# Fitting an antibody to NAD(P)H-quinone oxidoreductase subunit I

This site on NAD(P)H-quinone oxidoreductase subunit I posed a mixed chemical problem. Small hydrophobic side chains lay among polar loops and exposed backbone, so an antibody Fv had to cover greasy surface without stranding hydrogen-bonding groups. All structures and binding outcomes here were computed, not measured.

Target: MRGVNELAEVRVFGEKCKSCGLCVAVCPRQVLAIGDKANSRGYYTVVAADQENCAGCALCGLMCPDIALEVYKES

Starting Fv: VH: QVQLVQSGAEVAKPGTSVKLSCKASGYTFDFSAIQWVKQRPGQGLEWIGTIAPLFGVAGYAQKFQGKATLTADKSSKTVYMHLSSLASEDSAVYYCARYDLRPNPKPEYWGQGTSVTVSS VL: DIVMTQSHLSMSTSLGDPVSITCKASQDIIKFVAWYQQKPGQSPRRLIYSASRRDIGVPDRFTGSGAGTDFTFTISSVQAEDLAVYYCQQHDSLPVTFGGGTKLEIK

Modelled complex:
């Protein structure tokens, strides 16, 4: 499979998310977006809009000030 | 209509600093990001960093860590880039550009650029 | 950092003719290339991303193709307003990086 090395997944813990958007902005492959559903605190949460493009680099989780994302890479 | 208006040209001495601005109109800061790009004559384009202005949180290319600092003022819909310890290699045109963080893609909107000249 | 190489610094073409601009990545970037247009005295404008996806409002004459390390940007019928420098950009990994540009001259 060309262009697919390993399965990777970003998981969003929506109740921790405060809609800052940095994780969306720094993802060069545009995996993430701010979705339409608000959490219990009224923040629109990030979603994995194109999960199949995730490389597993974990940059989004490292940059999130609210520690609302985890990245899993199966290999 | 989204418009980005950047501050005017700067002439500065080596070792000083400048603060550039990028003001958005037509849309709110919410659900958008502002990236900054450096263009030197004959050197092409370099990504500096991106700010997500809702909380004023920014990420930077490693080359620009310590050189550039991005901040946002939500009430004035303005993003700022502070360039420190200016040197001749910092002479460039600096662009800000906006894109949408929602799933519905929209064209990027670019500011007109700000020229910075560092001269002894 | 991923180096994006545009081997031609300039190209000259005639109105109505097709033109293709190439870009080579220093490593496999799958499909994650964008193409930017910068007309004289103007800011850059993204035309293509993810190799072949046109941004909203970009005319059909602009197309992109390629995968892996070799990418091509094509204007099917060159118009007078296409006088510009064209940059490829990888958006596979941070930092995003740009090619050196190819100036299109229209004769």
């Amino acid at each position: 499979m060309r262009g697919v090395n390993e399965l990777a997944e970003v998981r969003v813990f929506g109740e921790k998310c405060k809609s800052c958007g940095l994780c969306v902005a720094v993802c060069p492959r545009q995996v993430l977006a701010i979705g339409d559903k608000a959490n219990s605190r009224g923040y629109y949460t990030v979603v994995a809009a194109d999960q199949e493009n995730c490389a597993g680099c974990a940059l989004c989780g490292l940059m999130c000030p609210d520690i609302a994302l985890e990245v899993y890479k199966e290999s | 209509q989204v418009q980005l208006v950047q501050s005017g040209a700067e002439v500065a001495k080596p070792g000083t600093s400048v603060k550039l601005s990028c003001k958005a109109s037509g849309y709110t800061f919410d659900f958008s990001a502002i990236q900054w790009v450096k263009q030197r004559p004959g050197q092409g384009l370099e990504w500096i960093g991106t700010i997500a202005p809702l909380f004023g949180v920014a990420g930077y290319a490693q080359k620009f860590q310590g050189k550039a600092t991005l901040t946002a003022d939500k009430s004035s819909k303005t993003v700022y880039m502070h360039l420190s310890s200016l040197a001749s290699e910092d002479s460039a045109v600096y662009y800000c550009a906006r894109y949408d963080l929602r799933p519905n893609p929209k064209p990027e909107y670019w500011g007109q650029g700000t020229s910075v000249t560092v001269s002894s | 950092d991923i180096v994006m190489t545009q081997s031609h610094l300039s190209m000259s073409t005639s109105l109505g003719d097709p033109v293709s601009i190439t870009c080579k990545a220093s490593q496999d970037i799958i499909k994650f290339v964008a193409w930017y247009q910068q007309k004289p005295g103007q800011s850059p404008r993204r035309l293509i991303y993810s190799a072949s996806r046109r941004d909203i409002g970009v005319p059909d004459r602009f197309t992109g193709s390629g995968a892996g390390t070799d990418f091509t940007f094509t204007i099917s019928s060159v118009q007078a307003e296409d006088l510009a420098v064209y940059y490829c950009q990888q958006h596979d990994s941070l930092p995003v990086t740009f090619g050196g540009g190819t100036k299109l001259e229209i004769k």

Numbering runs sequentially along each chain. Antibody residues carry HC (heavy chain) or LC (light chain), and unprefixed residues belong to the target.

## 1. HC V57A and Y99R

HC Val57 in CDR-H2 rested against Leu22, while HC Tyr99 in CDR-H3 packed against Ala25 and hydrogen-bonded to its backbone. The double mutant was a better predicted binder and became the current lead. HC Ala57 still reached Leu22, and HC Arg99 kept the hydrogen bond without the packing. A flexible donor may have suited this spot better than a ring, though neither mutation was tested alone.

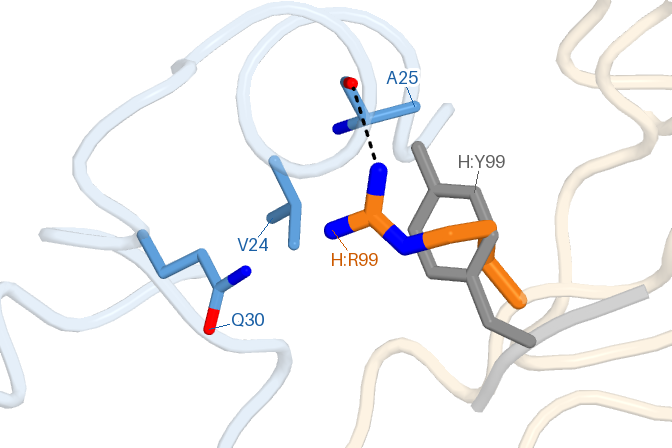
HC Y99R beside Val24, Ala25 and Gln30, with the old side chain gray, the new one orange and target residues blue. Here and below, any dashes link polar atoms that lie close in one sampled model; some don't hold up in repeat predictions, and the text doesn't count them.

## 2. HC L101A and LC H91N

HC Leu101 lay against Gly21, Val24, Ala25 and Ile34, pairing backbones with Ile34. LC His91 hydrogen-bonded to the main chain of Pro28 and Arg29. Replacing both was predicted to impair binding severely. No reliable pose emerged, perhaps because both CDR3 loops lost support at once.

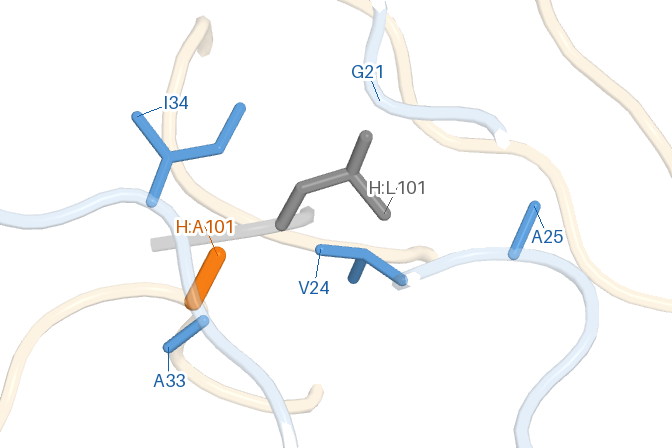
HC L101A with Gly21, Val24, Ala25, Ala33 and Ile34.

## 3. HC R99Y, HC L101F and LC I30G

This step restored the tyrosine near Ala25, enlarged HC Leu101 in its hydrophobic patch and removed LC Ile30, which grazed Arg29. The result was a far poorer predicted binder, with no dependable placement. Phenylalanine may have been too bulky for the patch, but the other mutations clouded that reading.

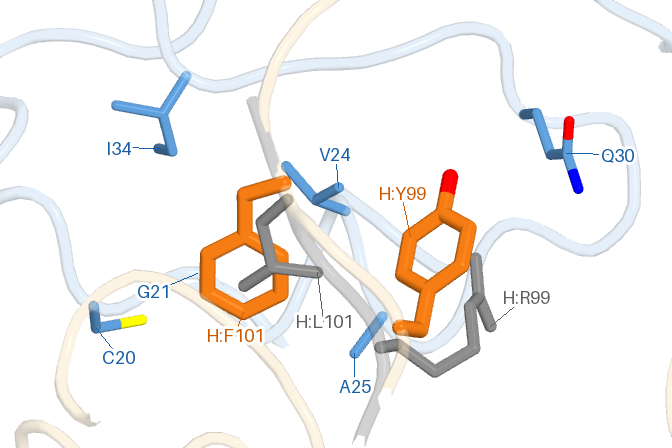
HC L101F and R99Y near Gly21, Val24, Ala25 and Ile34.

## 4. HC R99N and LC Q27G

HC Arg99 bonded to the Ala25 backbone, whereas LC Gln27 had no stable partner. These mutations were expected to hurt. Neither new residue held a contact, although HC Leu54 picked up Ser19. Asparagine was probably too short to reach the target.

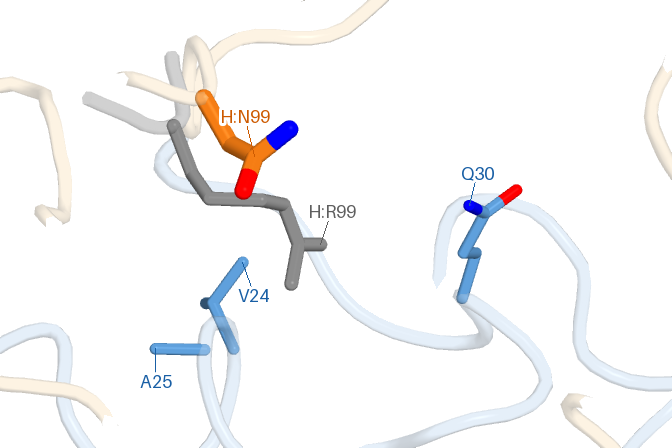
HC R99N with Val24, Ala25 and Gln30.

## 5. HC A57V and LC A51L

HC Ala57 touched Leu22, and LC Ala51 in CDR-L2 made no lasting contact. Enlarging both left predicted binding about the same. Valine met Leu22 as before, and LC Leu51 found no partner. That tolerance hinted that the first gain owed more to HC Arg99.

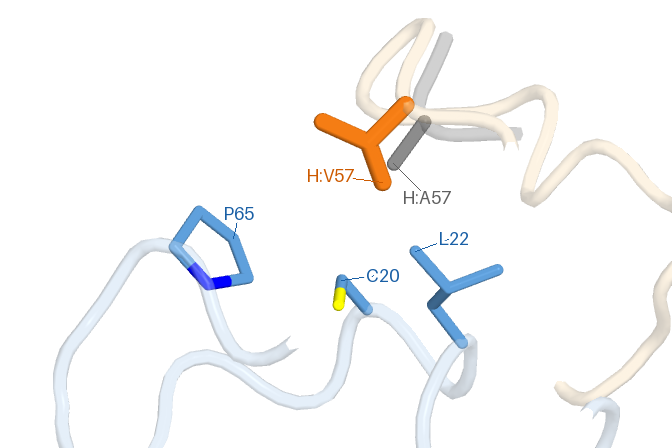
HC A57V near Cys20, Leu22 and Pro65.

## 6. HC R102W, LC F32L and LC Y49S

HC Arg102 hydrogen-bonded to the backbone of Ile34 and Gly35, LC Phe32 packed against Arg29 and Asn53, and framework LC Tyr49 brushed Gln30. Together the mutations were expected to hurt badly. The model could not place the Fv with confidence. Losing a versatile donor and two aromatic faces was a plausible cause, though the blame could not be divided.

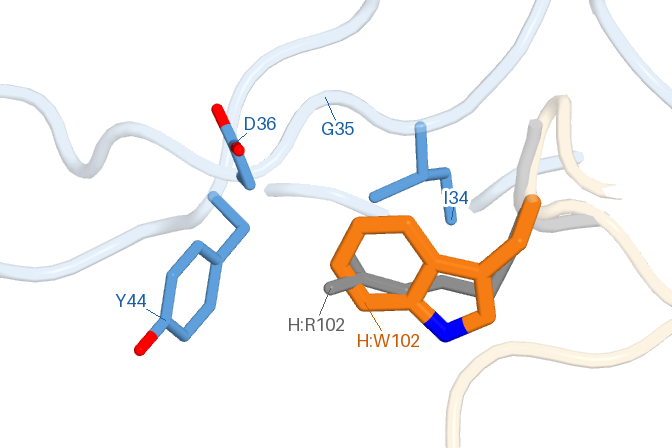
HC R102W beside Ile34, Gly35, Asp36 and Tyr44.

## 7. HC L101I and LC Y49T

HC Leu101 spanned the patch from Gly21 to Ile34, and LC Tyr49 skimmed Gln30. This pair made a much poorer predicted binder. Isoleucine retained Val24, Ile34 and the backbone pairing but lost Gly21 and Ala25. LC Thr49 held no contact, and the HC Arg99 bond shifted from Ala25 to Val24. Branching nearer the backbone probably fitted the patch badly, though losing the tyrosine may also have mattered.

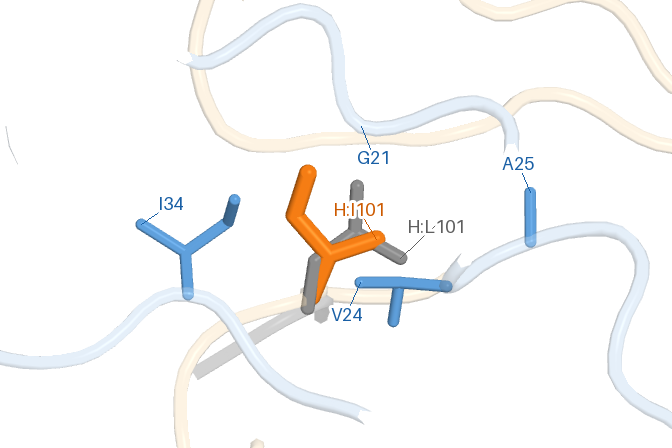
HC L101I with Gly21, Val24, Ala25 and Ile34.

## 8. LC I30L and S93T

LC Ile30 and LC Ser93 lightly touched Arg29 and Pro28, respectively. Predicted binding was essentially unchanged. The leucine packed against Gly3, the threonine still grazed Pro28, and LC Asp92 lost its backbone hydrogen bond to Arg29. These rim contacts seemed either minor or mutually offsetting.

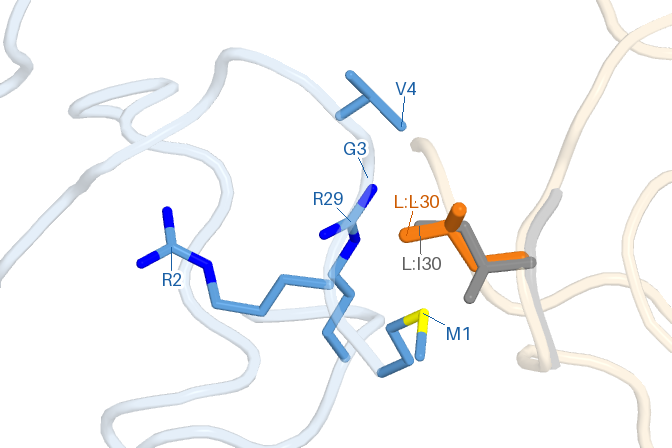
LC I30L near Arg2, Gly3, Val4 and Arg29.

## 9. HC L54I and LC K31R

HC Leu54 had no persistent contact in the current lead, and LC Lys31 just reached Asn53. The mutations were predicted to impair binding. Yet HC Ile54 brushed Ser19 and Cys20, and LC Arg31 hydrogen-bonded to Asn53, so the contacts did not explain the loss.

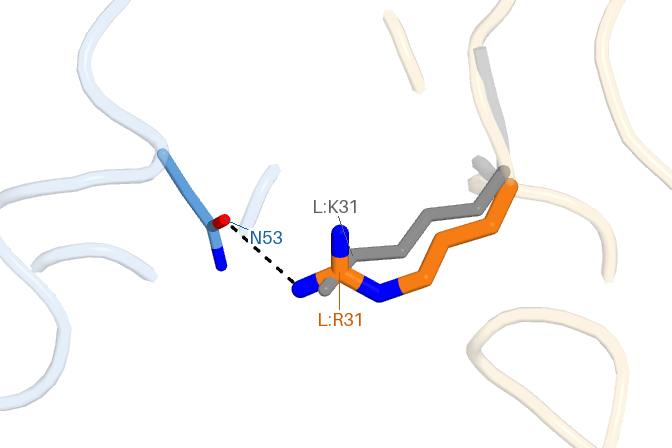
LC K31R beside Asn53.

## 10. HC A57V, LC S93D and LC V96L

HC Ala57 sat against Leu22, while LC Ser93 and LC Val96 flanked Pro28 loosely. The variant was a poorer predicted binder. Those contacts persisted, and the LC Asp92 backbone bond disappeared, as it had harmlessly in step 8. Since the valine had been tolerated before, extra charge or bulk in CDR-L3 was the likelier cause.

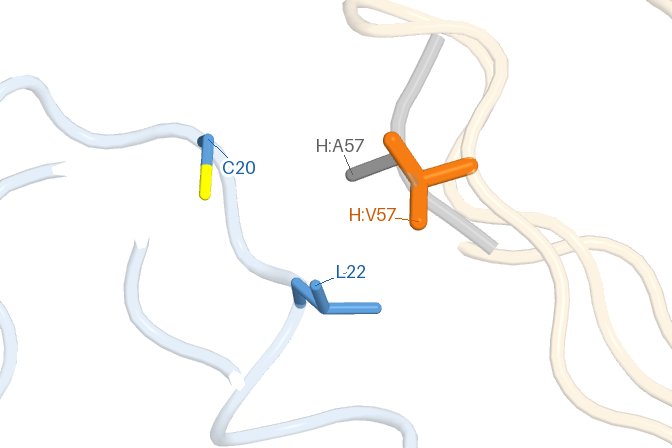
HC A57V with Cys20 and Leu22.

## 11. LC I30E and F32H

LC Ile30 lay at the edge of Arg29, and LC Phe32 covered Arg29 and Asn53. Making both polar was predicted to impair binding sharply, and no trustworthy pose remained. As in step 6, losing the phenyl face may have mattered, and a potential charge partner for Arg29 did not compensate.

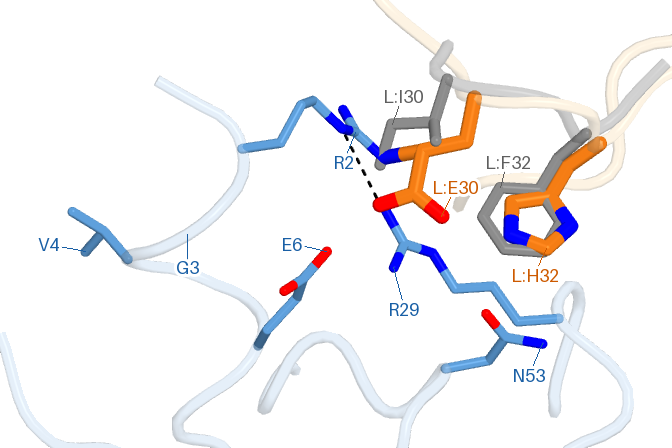
LC I30E and F32H near Arg2, Gly3, Arg29 and Asn53.

## 12. HC G59N, HC L101M and LC L94W

HC Gly59 skirted Leu22 and Met63, HC Leu101 occupied its patch, and LC Leu94 packed against Val26, Pro28 and Leu59. The trio was expected neither to help nor to hurt appreciably. Methionine lost Ala25 but kept Gly21, Val24 and Ile34, backbone bond included, suggesting that a flexible chain could stand in for leucine. LC Trp94 retained only Leu59, while HC Asn59 took over Val26. HC Ala52 gained Gly21 and HC Leu54 gained Ser19, perhaps offsetting the losses.

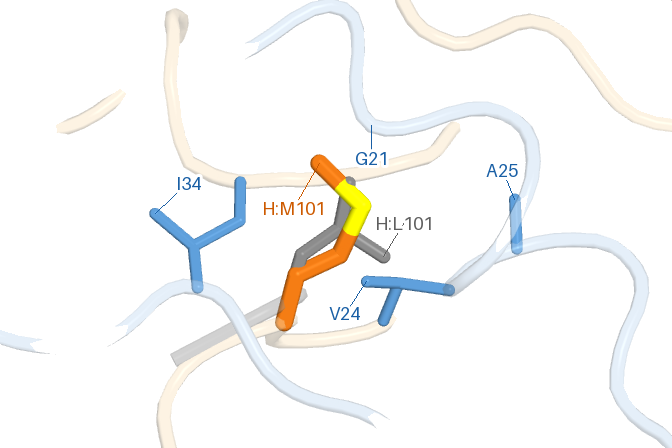
HC L101M with Gly21, Val24, Ala25 and Ile34.

## 13. HC P53T, HC P103L and LC I30G

HC Pro53 had no steady partner, HC Pro103 packed against Ala33, and LC Ile30 grazed Arg29. The combination was predicted to improve binding and became the current lead.

HC Leu103 covered Ala33, Gly35 and Val47 and formed a backbone hydrogen bond with Ile34. Proline lacks an amide hydrogen, so leucine plausibly supplied both a donor and more hydrophobic reach. HC Thr53 and LC Gly30 held no contacts but could have contributed indirectly. HC Ala52 gained Gly21 and HC Leu54 gained Ser19, while HC Phe31 left Tyr44 and HC Arg99 lost its Ala25 bond.

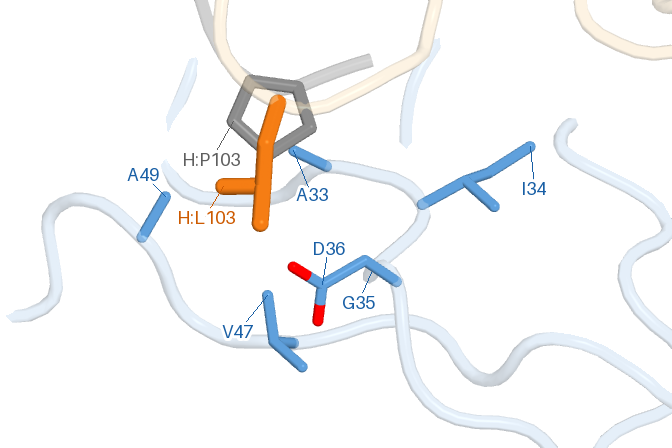
HC P103L among Ala33, Ile34, Gly35 and Val47.

## 14. HC A52V, A57V and L103S

HC Ala52 lay against Gly21 and Leu22, HC Ala57 against Leu22, and HC Leu103 across Ala33, Gly35 and Val47. This variant was a far poorer predicted binder. Serine merely grazed Ala33 and lost the Ile34 bond. Both valines met Leu22, but HC Val52 missed Gly21, and CDR-H2 gave up contacts with Lys18, Ser19 and Ala25. New contacts with Cys20, Leu32 and Asn53 apparently could not replace that packing.

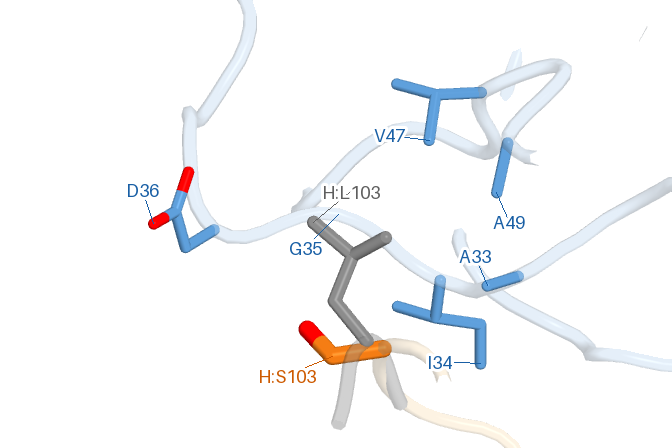
HC L103S with Ala33, Ile34, Gly35 and Val47.

## 15. HC A52V, A57V and D100E

The same alanines by Gly21 and Leu22 were enlarged, along with HC Asp100, which had no stable target contact. This was expected to hurt considerably. The valines kept the alanines' partners and HC Glu100 found none, but CDR-H2 again lost Lys18, Ser19 and Ala25. HC Arg99 now touched Gln30, and LC Arg53 formed a salt bridge with Asp50. The repeated losses suggested that the paired valines displaced CDR-H2.

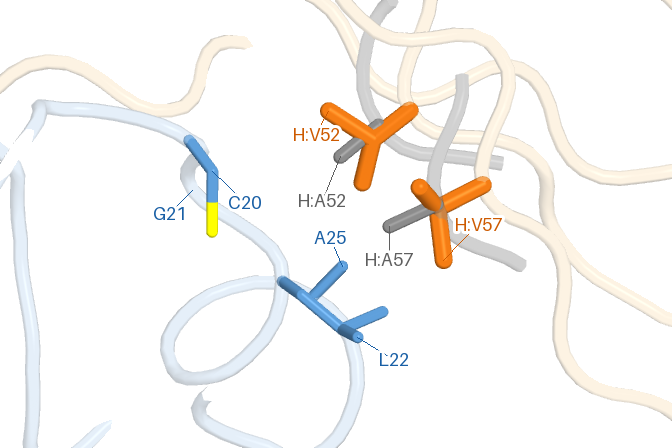
HC A52V and A57V near Cys20, Gly21, Leu22 and Ala25.

## 16. HC L54T, HC L103G and LC S93Y

HC Leu54 packed against Ser19, HC Leu103 covered the Ala33 and Val47 surface, and LC Ser93 brushed Pro28. The mutations were predicted to impair binding greatly. Glycine kept the Ile34 backbone bond but lost the packing. HC Thr54 only grazed Ser19 and Cys20, and LC Tyr93 only Pro28 and Arg29, while HC Ala33 and LC His91 gained packing on Ala25 and Pro28, respectively. The backbone bond apparently did not suffice without hydrophobic cover.

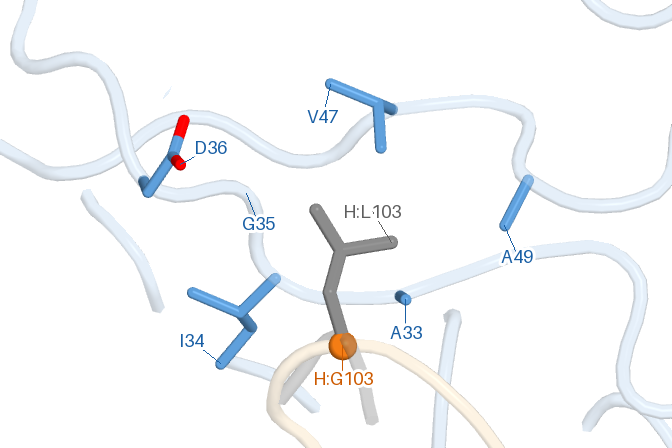
HC L103G with Ala33, Ile34, Gly35 and Val47.

## What the target wants

The best design came from step 13 and carried HC P53T, V57A, Y99R and P103L with LC I30G. It was a far better predicted binder than the start, with a moderately confident modelled interface.

Final Fv: VH: QVQLVQSGAEVAKPGTSVKLSCKASGYTFDFSAIQWVKQRPGQGLEWIGTIATLFGAAGYAQKFQGKATLTADKSSKTVYMHLSSLASEDSAVYYCARRDLRLNPKPEYWGQGTSVTVSS VL: DIVMTQSHLSMSTSLGDPVSITCKASQDIGKFVAWYQQKPGQSPRRLIYSASRRDIGVPDRFTGSGAGTDFTFTISSVQAEDLAVYYCQQHDSLPVTFGGGTKLEIK

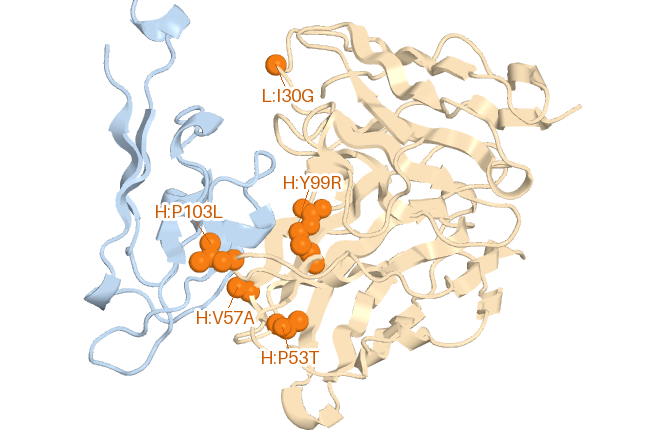
The final complex, with the target pale blue, the Fv pale orange and side chains that differ from the start as orange spheres.

The predictions favored leucines at HC 101 and HC 103, both pairing backbones with Ile34. The first covered Gly21, Val24 and Ala25, and the second Ala33, Gly35 and Val47. Methionine appeared tolerable at HC 101. They also favored alanine at HC 52, letting HC Leu54 and HC Phe55 lie along Lys18 to Cys20, and arginine at HC 99, although its hydrogen bond did not persist. On the light chain, the modelled interface relied on LC Phe32 against Arg29 and Asn53, LC His91 bonding to the Pro28 and Arg29 backbone, the LC Asp92 salt bridge to Arg29, and a hydrophobe at LC 94.

Because mutations always came in groups, the warnings are inferences. The predictions argued against alanine, phenylalanine or isoleucine at HC 101, tiny residues at HC 103, paired valines at HC 52 and HC 57, and replacing LC Phe32 or LC Tyr49.